User: A tryptophan near the end of my target, a DUF6952 family protein from Hymenobacter, sits among several side chains of a 94-residue minibinder.

Target: MQIPVITHLVETQSLASLQAAEVALLAGRPPAIDVPGADAAEQLTHVLVAQRWRHYMQAHGTGIAAARRAFAQRIRTWVGEQR

Starting binder: EEEEEEDDEELDDAELYREFRRIQDQMAEEAMAELDQLEAETGNPEARRARRIIQAFFRTLRRMIRRGSPLDDIYLVFEVNYDYIRKKIRRLKQ

Folding the sequences together gives this model.
């Protein structure tokens, strides 16, 4: 997983295009947009993260950096909840 | 008599890494065992396909761990893939 790939996808692709790429990758078909990744699982990961960042940006009226920060603080909380 | 741990609200990165990895491995084993049982009981080829996707996701996570990727990036990959896996398993049980 490469953060610059995700950033580029968020900057260049619509949410609809990202969703279509997800559907294609799950079906084992090549996506219509260029999705970098070493295999289909990495390609899908890039598309899913890009969608989550885009949804956050739209819901909060913020940029990519704020979206990345919002998801970056979750590991400590999540691990504590699992105990 | 009761000894509480220090108020250590933040694990250091190494401790957080080990704990996250332990939980991730447990969740992966549980998910794959669940899918194996579903495939054996139903013959549904989607269970076999879902298992292959899960294996690929966990290979990606292990590669990131070996390369020393930031913990926030590793968690992000885990979160999106695990949510997807749980939804897929739920659908296959219906």

How do they fit together?

Advisor: That tryptophan, target W78, meets binder F20, I23 and M27 from helix 1 and Y75 and F78 from helix 3. Helix 3 also lies against target V49, F71 and I75. All structures and binding changes here are computed, with none measured at the bench.

User: What does E5D+D73M+L76N do to the binder?

Advisor: It is predicted to bind far more weakly. Originally, loop residue E5 has no steady contact, while in helix 3, D73 touches target M1 and L76 rests on target V49 and F71. The variant cannot be placed reliably, so its contacts offer no explanation.

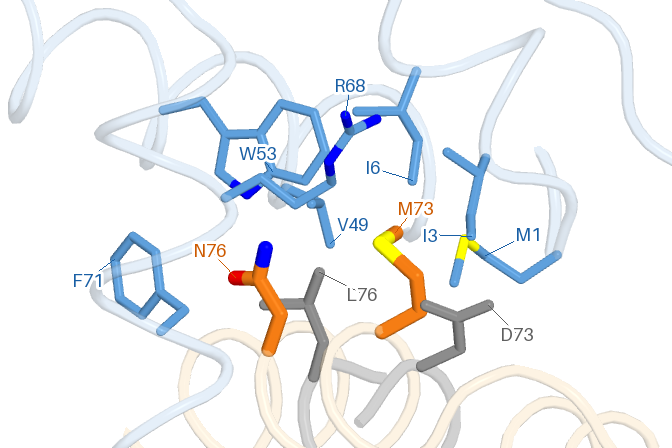
L76N and D73M near target M1, V49 and F71, with old side chains gray, new ones orange and target residues blue. Only one of the repeated predictions is pictured each time, with dashes for its possible hydrogen bonds; a bond that most other predictions lack is treated as absent in the text.

User: What about L16D in helix 1?

Advisor: The modelled interface deteriorates sharply, leaving no trustworthy pose. Binder L16 lies against target R76 and V79, and a short, charged aspartate probably cannot replace that nonpolar contact.

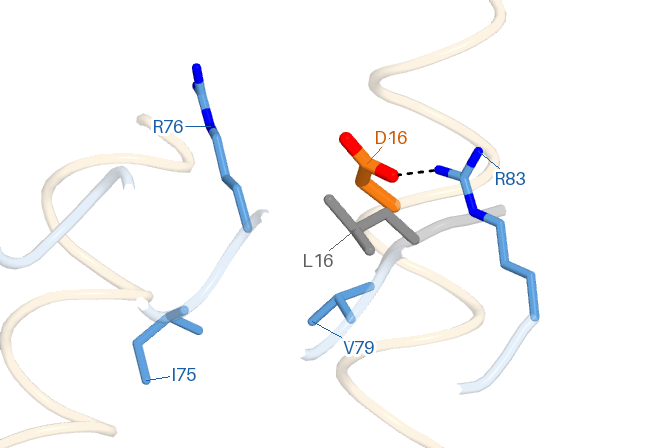
L16D beside target R76 and V79.

User: And D72M+D73M+K88Q in helix 3?

Advisor: This is predicted to weaken binding greatly. Binder D72 and D73 touch target A72 and M1 respectively, while K88 has no consistent partner. The new placement is uncertain, and the substitutions' effects cannot be separated.

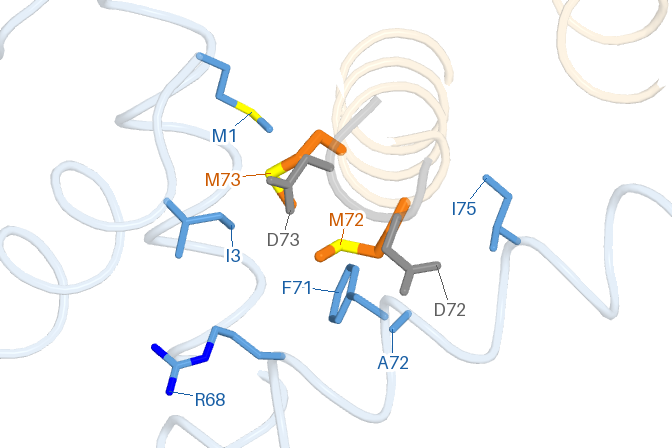
D72M and D73M near target M1, R68 and A72.

User: How does L76N fare alone?

Advisor: It is predicted to bind more weakly. Asparagine trades leucine's contacts with target V49 and F71 for packing and a hydrogen bond with target W53, and binder M27 leaves target W78. The polar bond seems poor compensation in this hydrophobic patch.

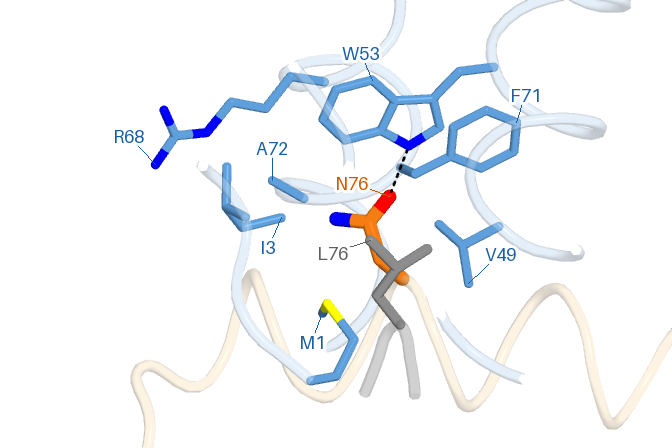
L76N among target V49, W53 and F71.

User: What about its neighbor, with Y75I?

Advisor: Predicted binding weakens. The helix 3 tyrosine spans target R74, I75 and W78. Isoleucine may be too small to cover that surface, though there is no dependable pose to confirm it.

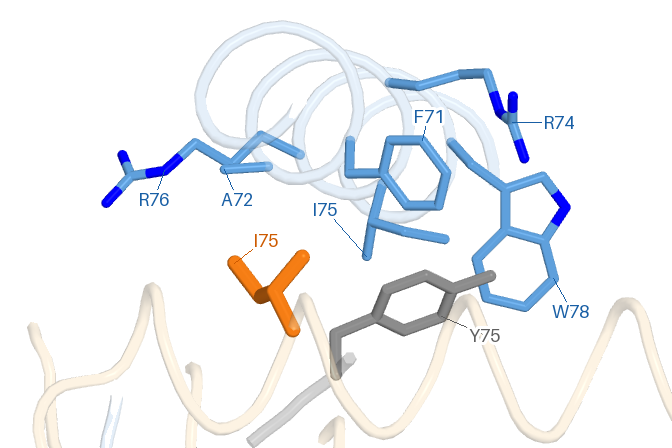
Y75I beside target R74, I75 and W78.

User: And E79Q, further along helix 3?

Advisor: Predicted binding is about unchanged. Salt bridges to target R52 and R74 give way to a glancing contact with target F71. Binder Y75 moves from target R74 to hydrogen bond with target Q73, which may compensate. The starting binder remains the best design so far.

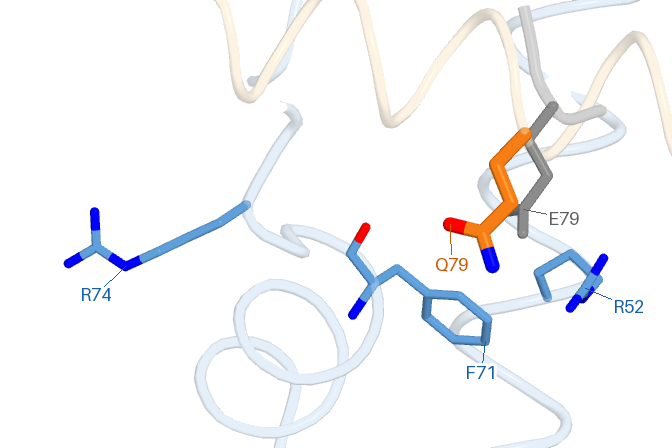
E79Q near target R52, F71 and R74.

User: What does L76F do?

Advisor: The modelled interface deteriorates. Phenylalanine keeps target V49 and F71 and also reaches I3 and W53, but the binder shifts, and its L11, D13 and L16 lose target R76. The bulkier ring apparently gains local contact at the expense of the overall fit.

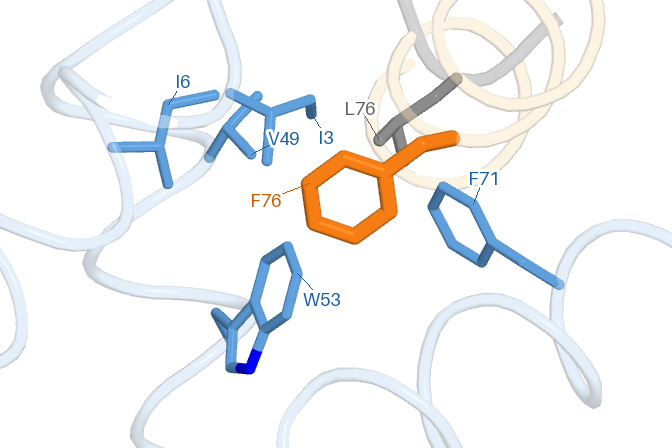
L76F among target I3, V49, W53 and F71.

User: And E10G+L76N+E79Q?

Advisor: This variant is predicted to bind more weakly. Loop position 10 loses target R76, N76 keeps target F71 but not V49, and Q79 only grazes target R52, without the salt bridges. The outcome resembles that of L76N alone.

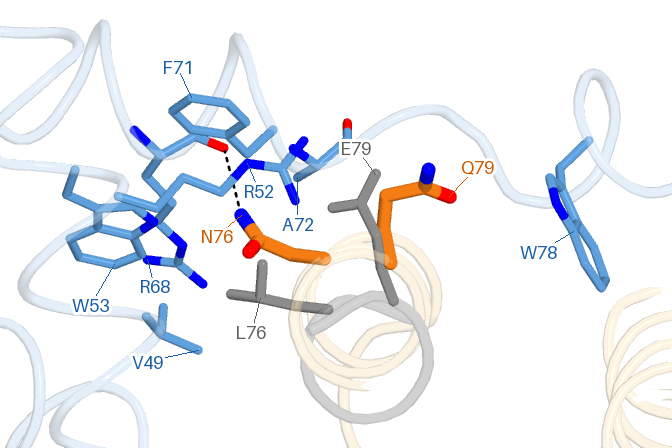
L76N and E79Q near target V49, R52 and F71.

User: How about M27R in helix 1?

Advisor: The modelled interface holds roughly steady. Methionine's contact with target W78 is exchanged for a hydrogen bond to target Q82, and binder F20 gains target V79. The trade looks even, and it is not carried forward.

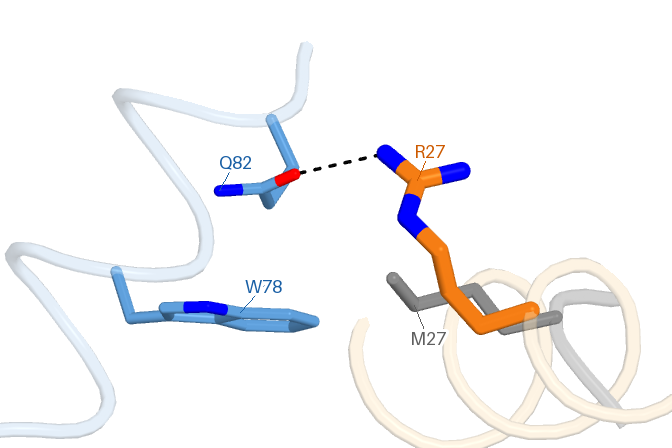
M27R beside target W78 and Q82.

User: What happens with R22W+A56I+L76Y?

Advisor: It is predicted to bind much more weakly, with no reliable placement. Originally, R22 in helix 1 brushes target R83, and A56 in helix 2 brushes target A41. Tyrosine could crowd leucine's place by target V49 and F71, but all the substitutions add bulk, so any might contribute.

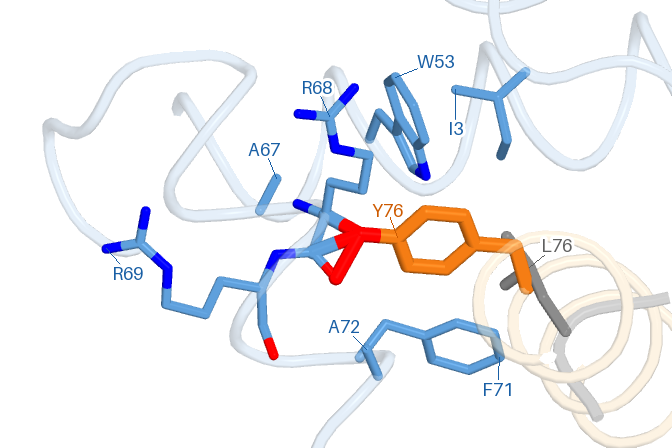
L76Y near target I3, W53 and F71.

User: How does L76I fare?

Advisor: It is predicted to weaken binding. Isoleucine stays against target V49 but loses target F71. Binder Y75 also leaves target R74, while binder E19 picks up target R83. Isoleucine matches leucine in size but branches closer to the backbone, so shape seems to matter here as well as hydrophobicity.

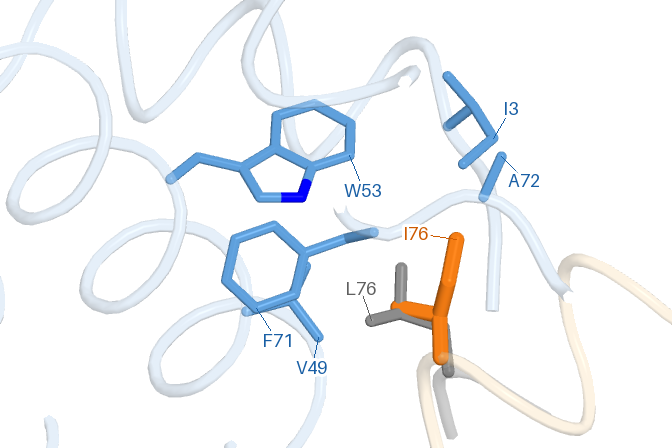
L76I near target V49, W53 and F71.

User: And E10I+D73M+V80L?

Advisor: Predicted binding weakens greatly. Binder E10 and D73 normally touch target R76 and M1, while V80 in helix 3 nestles against target L48, V49 and R52. The variant's pose is too uncertain to reveal a cause.

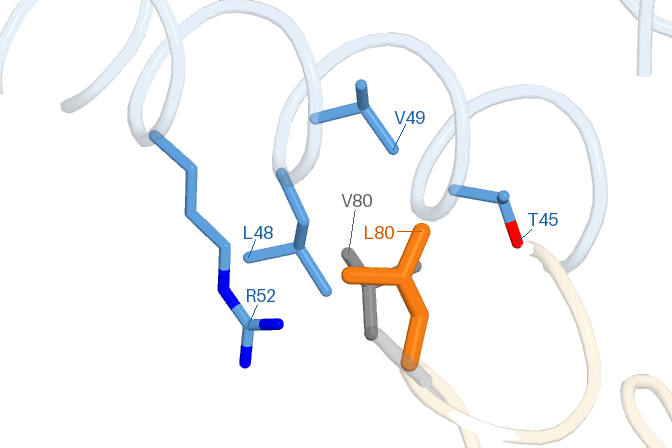
V80L among target L48, V49 and R52.

User: What about L11M+R63E+V77I?

Advisor: The modelled interface deteriorates. Loop residue M11 retains the backbone hydrogen bond to target R76 and adds target V79 and R83, while I77 keeps target M1 and T45. In helix 2, position 63 loses faint contact with target A38 and E42, and binder M64 leaves target M1. Repulsion between binder E63 and target E42 is plausible, but R63E is not isolated here.

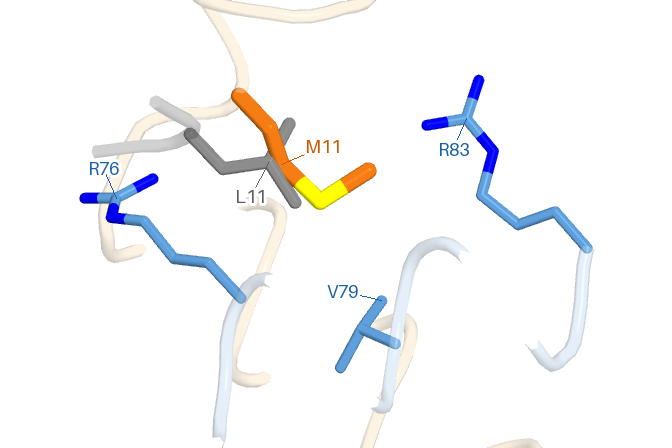
L11M beside target R76, V79 and R83.

User: And E5D+E46A+A56G?

Advisor: It is predicted to bind far more tightly and becomes the best design so far. Positions 5 and 46 lack steady contacts before and after, and G56 skims target A41 as alanine does. Elsewhere, binder R59 and R63 gain salt bridges to target D39 and E42, binder Y84 hydrogen bonds to target E22, and binder D73 leaves target M1. Glycine may let helix 2 settle closer, but the credit belongs to the combination.

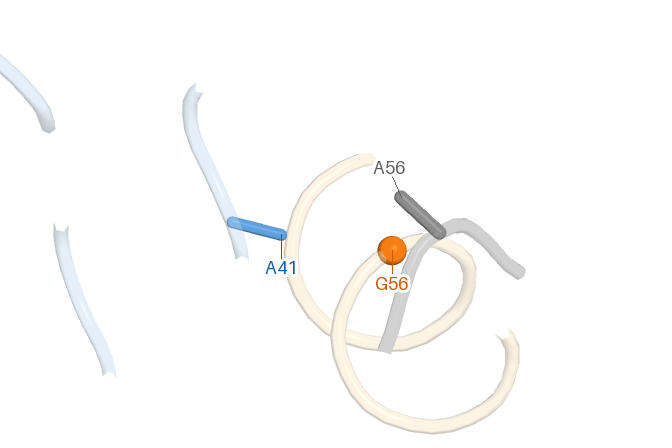
A56G beside target A41.

User: On that background, what does L71V do?

Advisor: It is predicted to weaken binding greatly. Leucine in helix 3 presses against target I75, which the shorter valine hardly reaches. Hydrogen bonds from binder L11 to target R76 and binder Y84 to target E22 also disappear, suggesting that leucine's reach helps seat the whole binder.

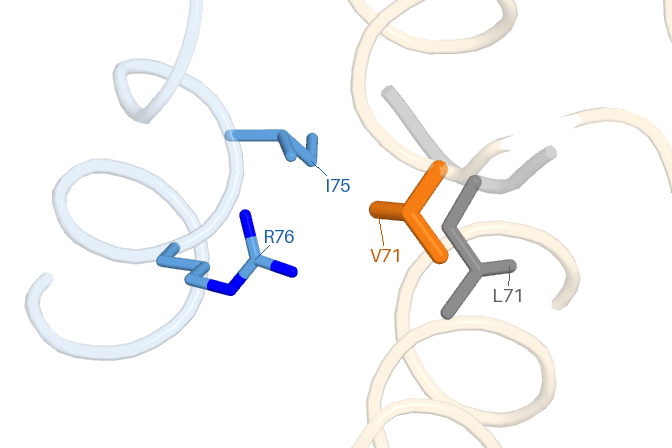
L71V near target I75 and R76.

User: How about F57M in helix 2?

Advisor: The modelled interface improves greatly, making this the best design so far. Phenylalanine touches target L44 here, whereas methionine reaches target A41 too. Binder N81 gains packing against target T45, although binder Y84 leaves target L26. A flexible chain may follow this surface better than a rigid ring.

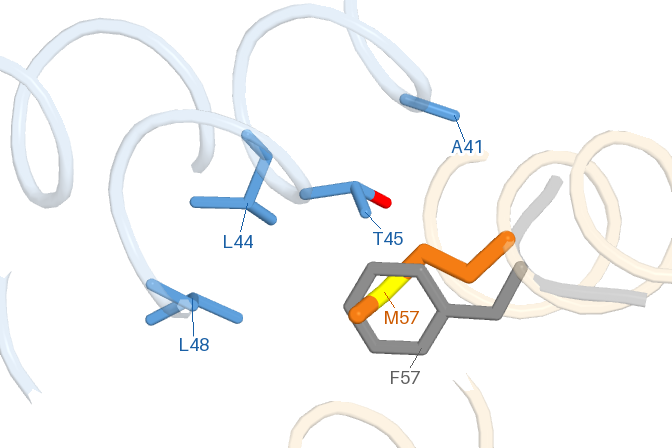
F57M beside target A41, L44 and T45.

User: With that kept, what does D72M do?

Advisor: It is predicted to bind far more weakly. Methionine keeps target A72 and adds R68, but forfeits aspartate's hydrogen bond to the backbone of target Q73. Binder R63 also loses its bridge to target E42. Extra packing apparently cannot replace those polar links.

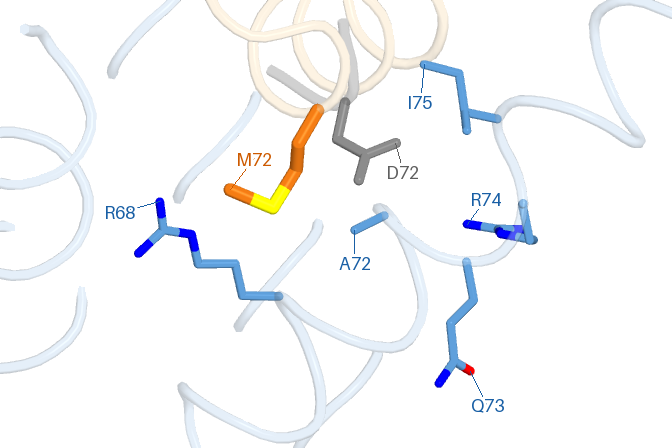
D72M near target R68, A72 and Q73.

User: And L11E+L16D+E79L?

Advisor: The modelled interface deteriorates severely. Position 11 loses its backbone hydrogen bond to target R76, and binder D13 loses its salt bridge there. D16 abandons target I75, R76 and V79 for a bridge to target R83, while L79 swaps a bridge to target R74 for contact with target I75 and W78. This fits the earlier L16D outcome, though the other substitutions may contribute.

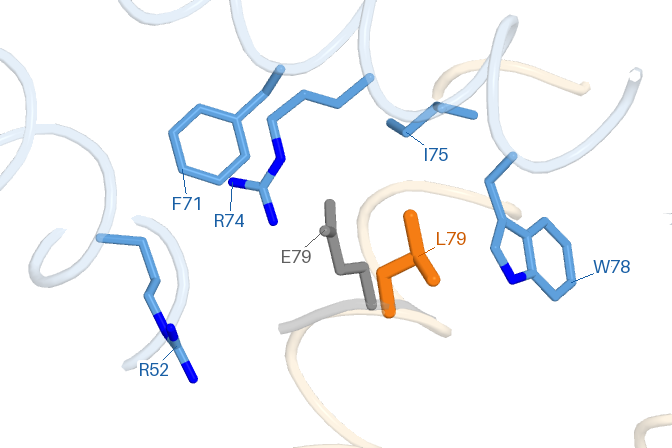
E79L among target R74, I75 and W78.

User: Which design is best overall?

Advisor: The one carrying E5D+E46A+A56G+F57M, which is predicted to bind far more tightly than the starting binder.

Final binder: EEEEDEDDEELDDAELYREFRRIQDQMAEEAMAELDQLEAETGNPAARRARRIIQGMFRTLRRMIRRGSPLDDIYLVFEVNYDYIRKKIRRLKQ

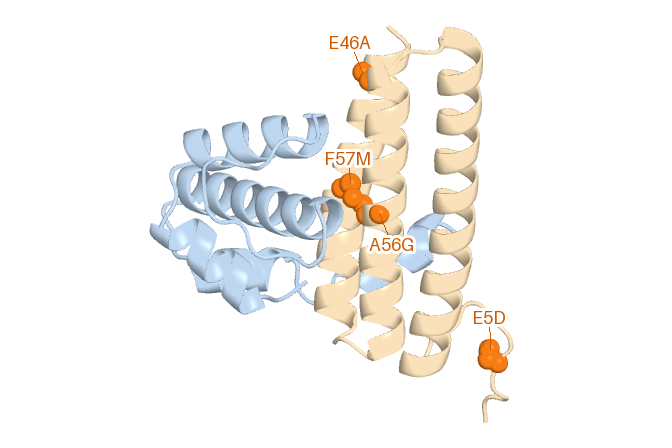
The final complex, with the target pale blue, the binder pale orange and E5D, E46A, A56G and F57M as orange spheres.

User: What does this target want from a binder?

Advisor: The predictions favor a closely fitted hydrophobic center. Binder L16, F20, L71 and Y75 cover the target surface around I75, W78 and V79. Against target V49 and F71, leucine at binder position 76 outperforms asparagine, phenylalanine and isoleucine. Near target A41 and L44, the predictions favor a flexible binder M57, along with the combination containing the small G56.

Around that center, they favor polar partners: binder D13 and the L11 backbone for target R76, binder D72 for the target Q73 backbone, and binder R59 and R63 for target D39 and E42. The starting binder tolerates M27R and E79Q. The predictions argue against aspartate at binder position 16, smaller side chains at 71 or 75, and methionine at 72. D73M is suspect too, although it appears only alongside other substitutions.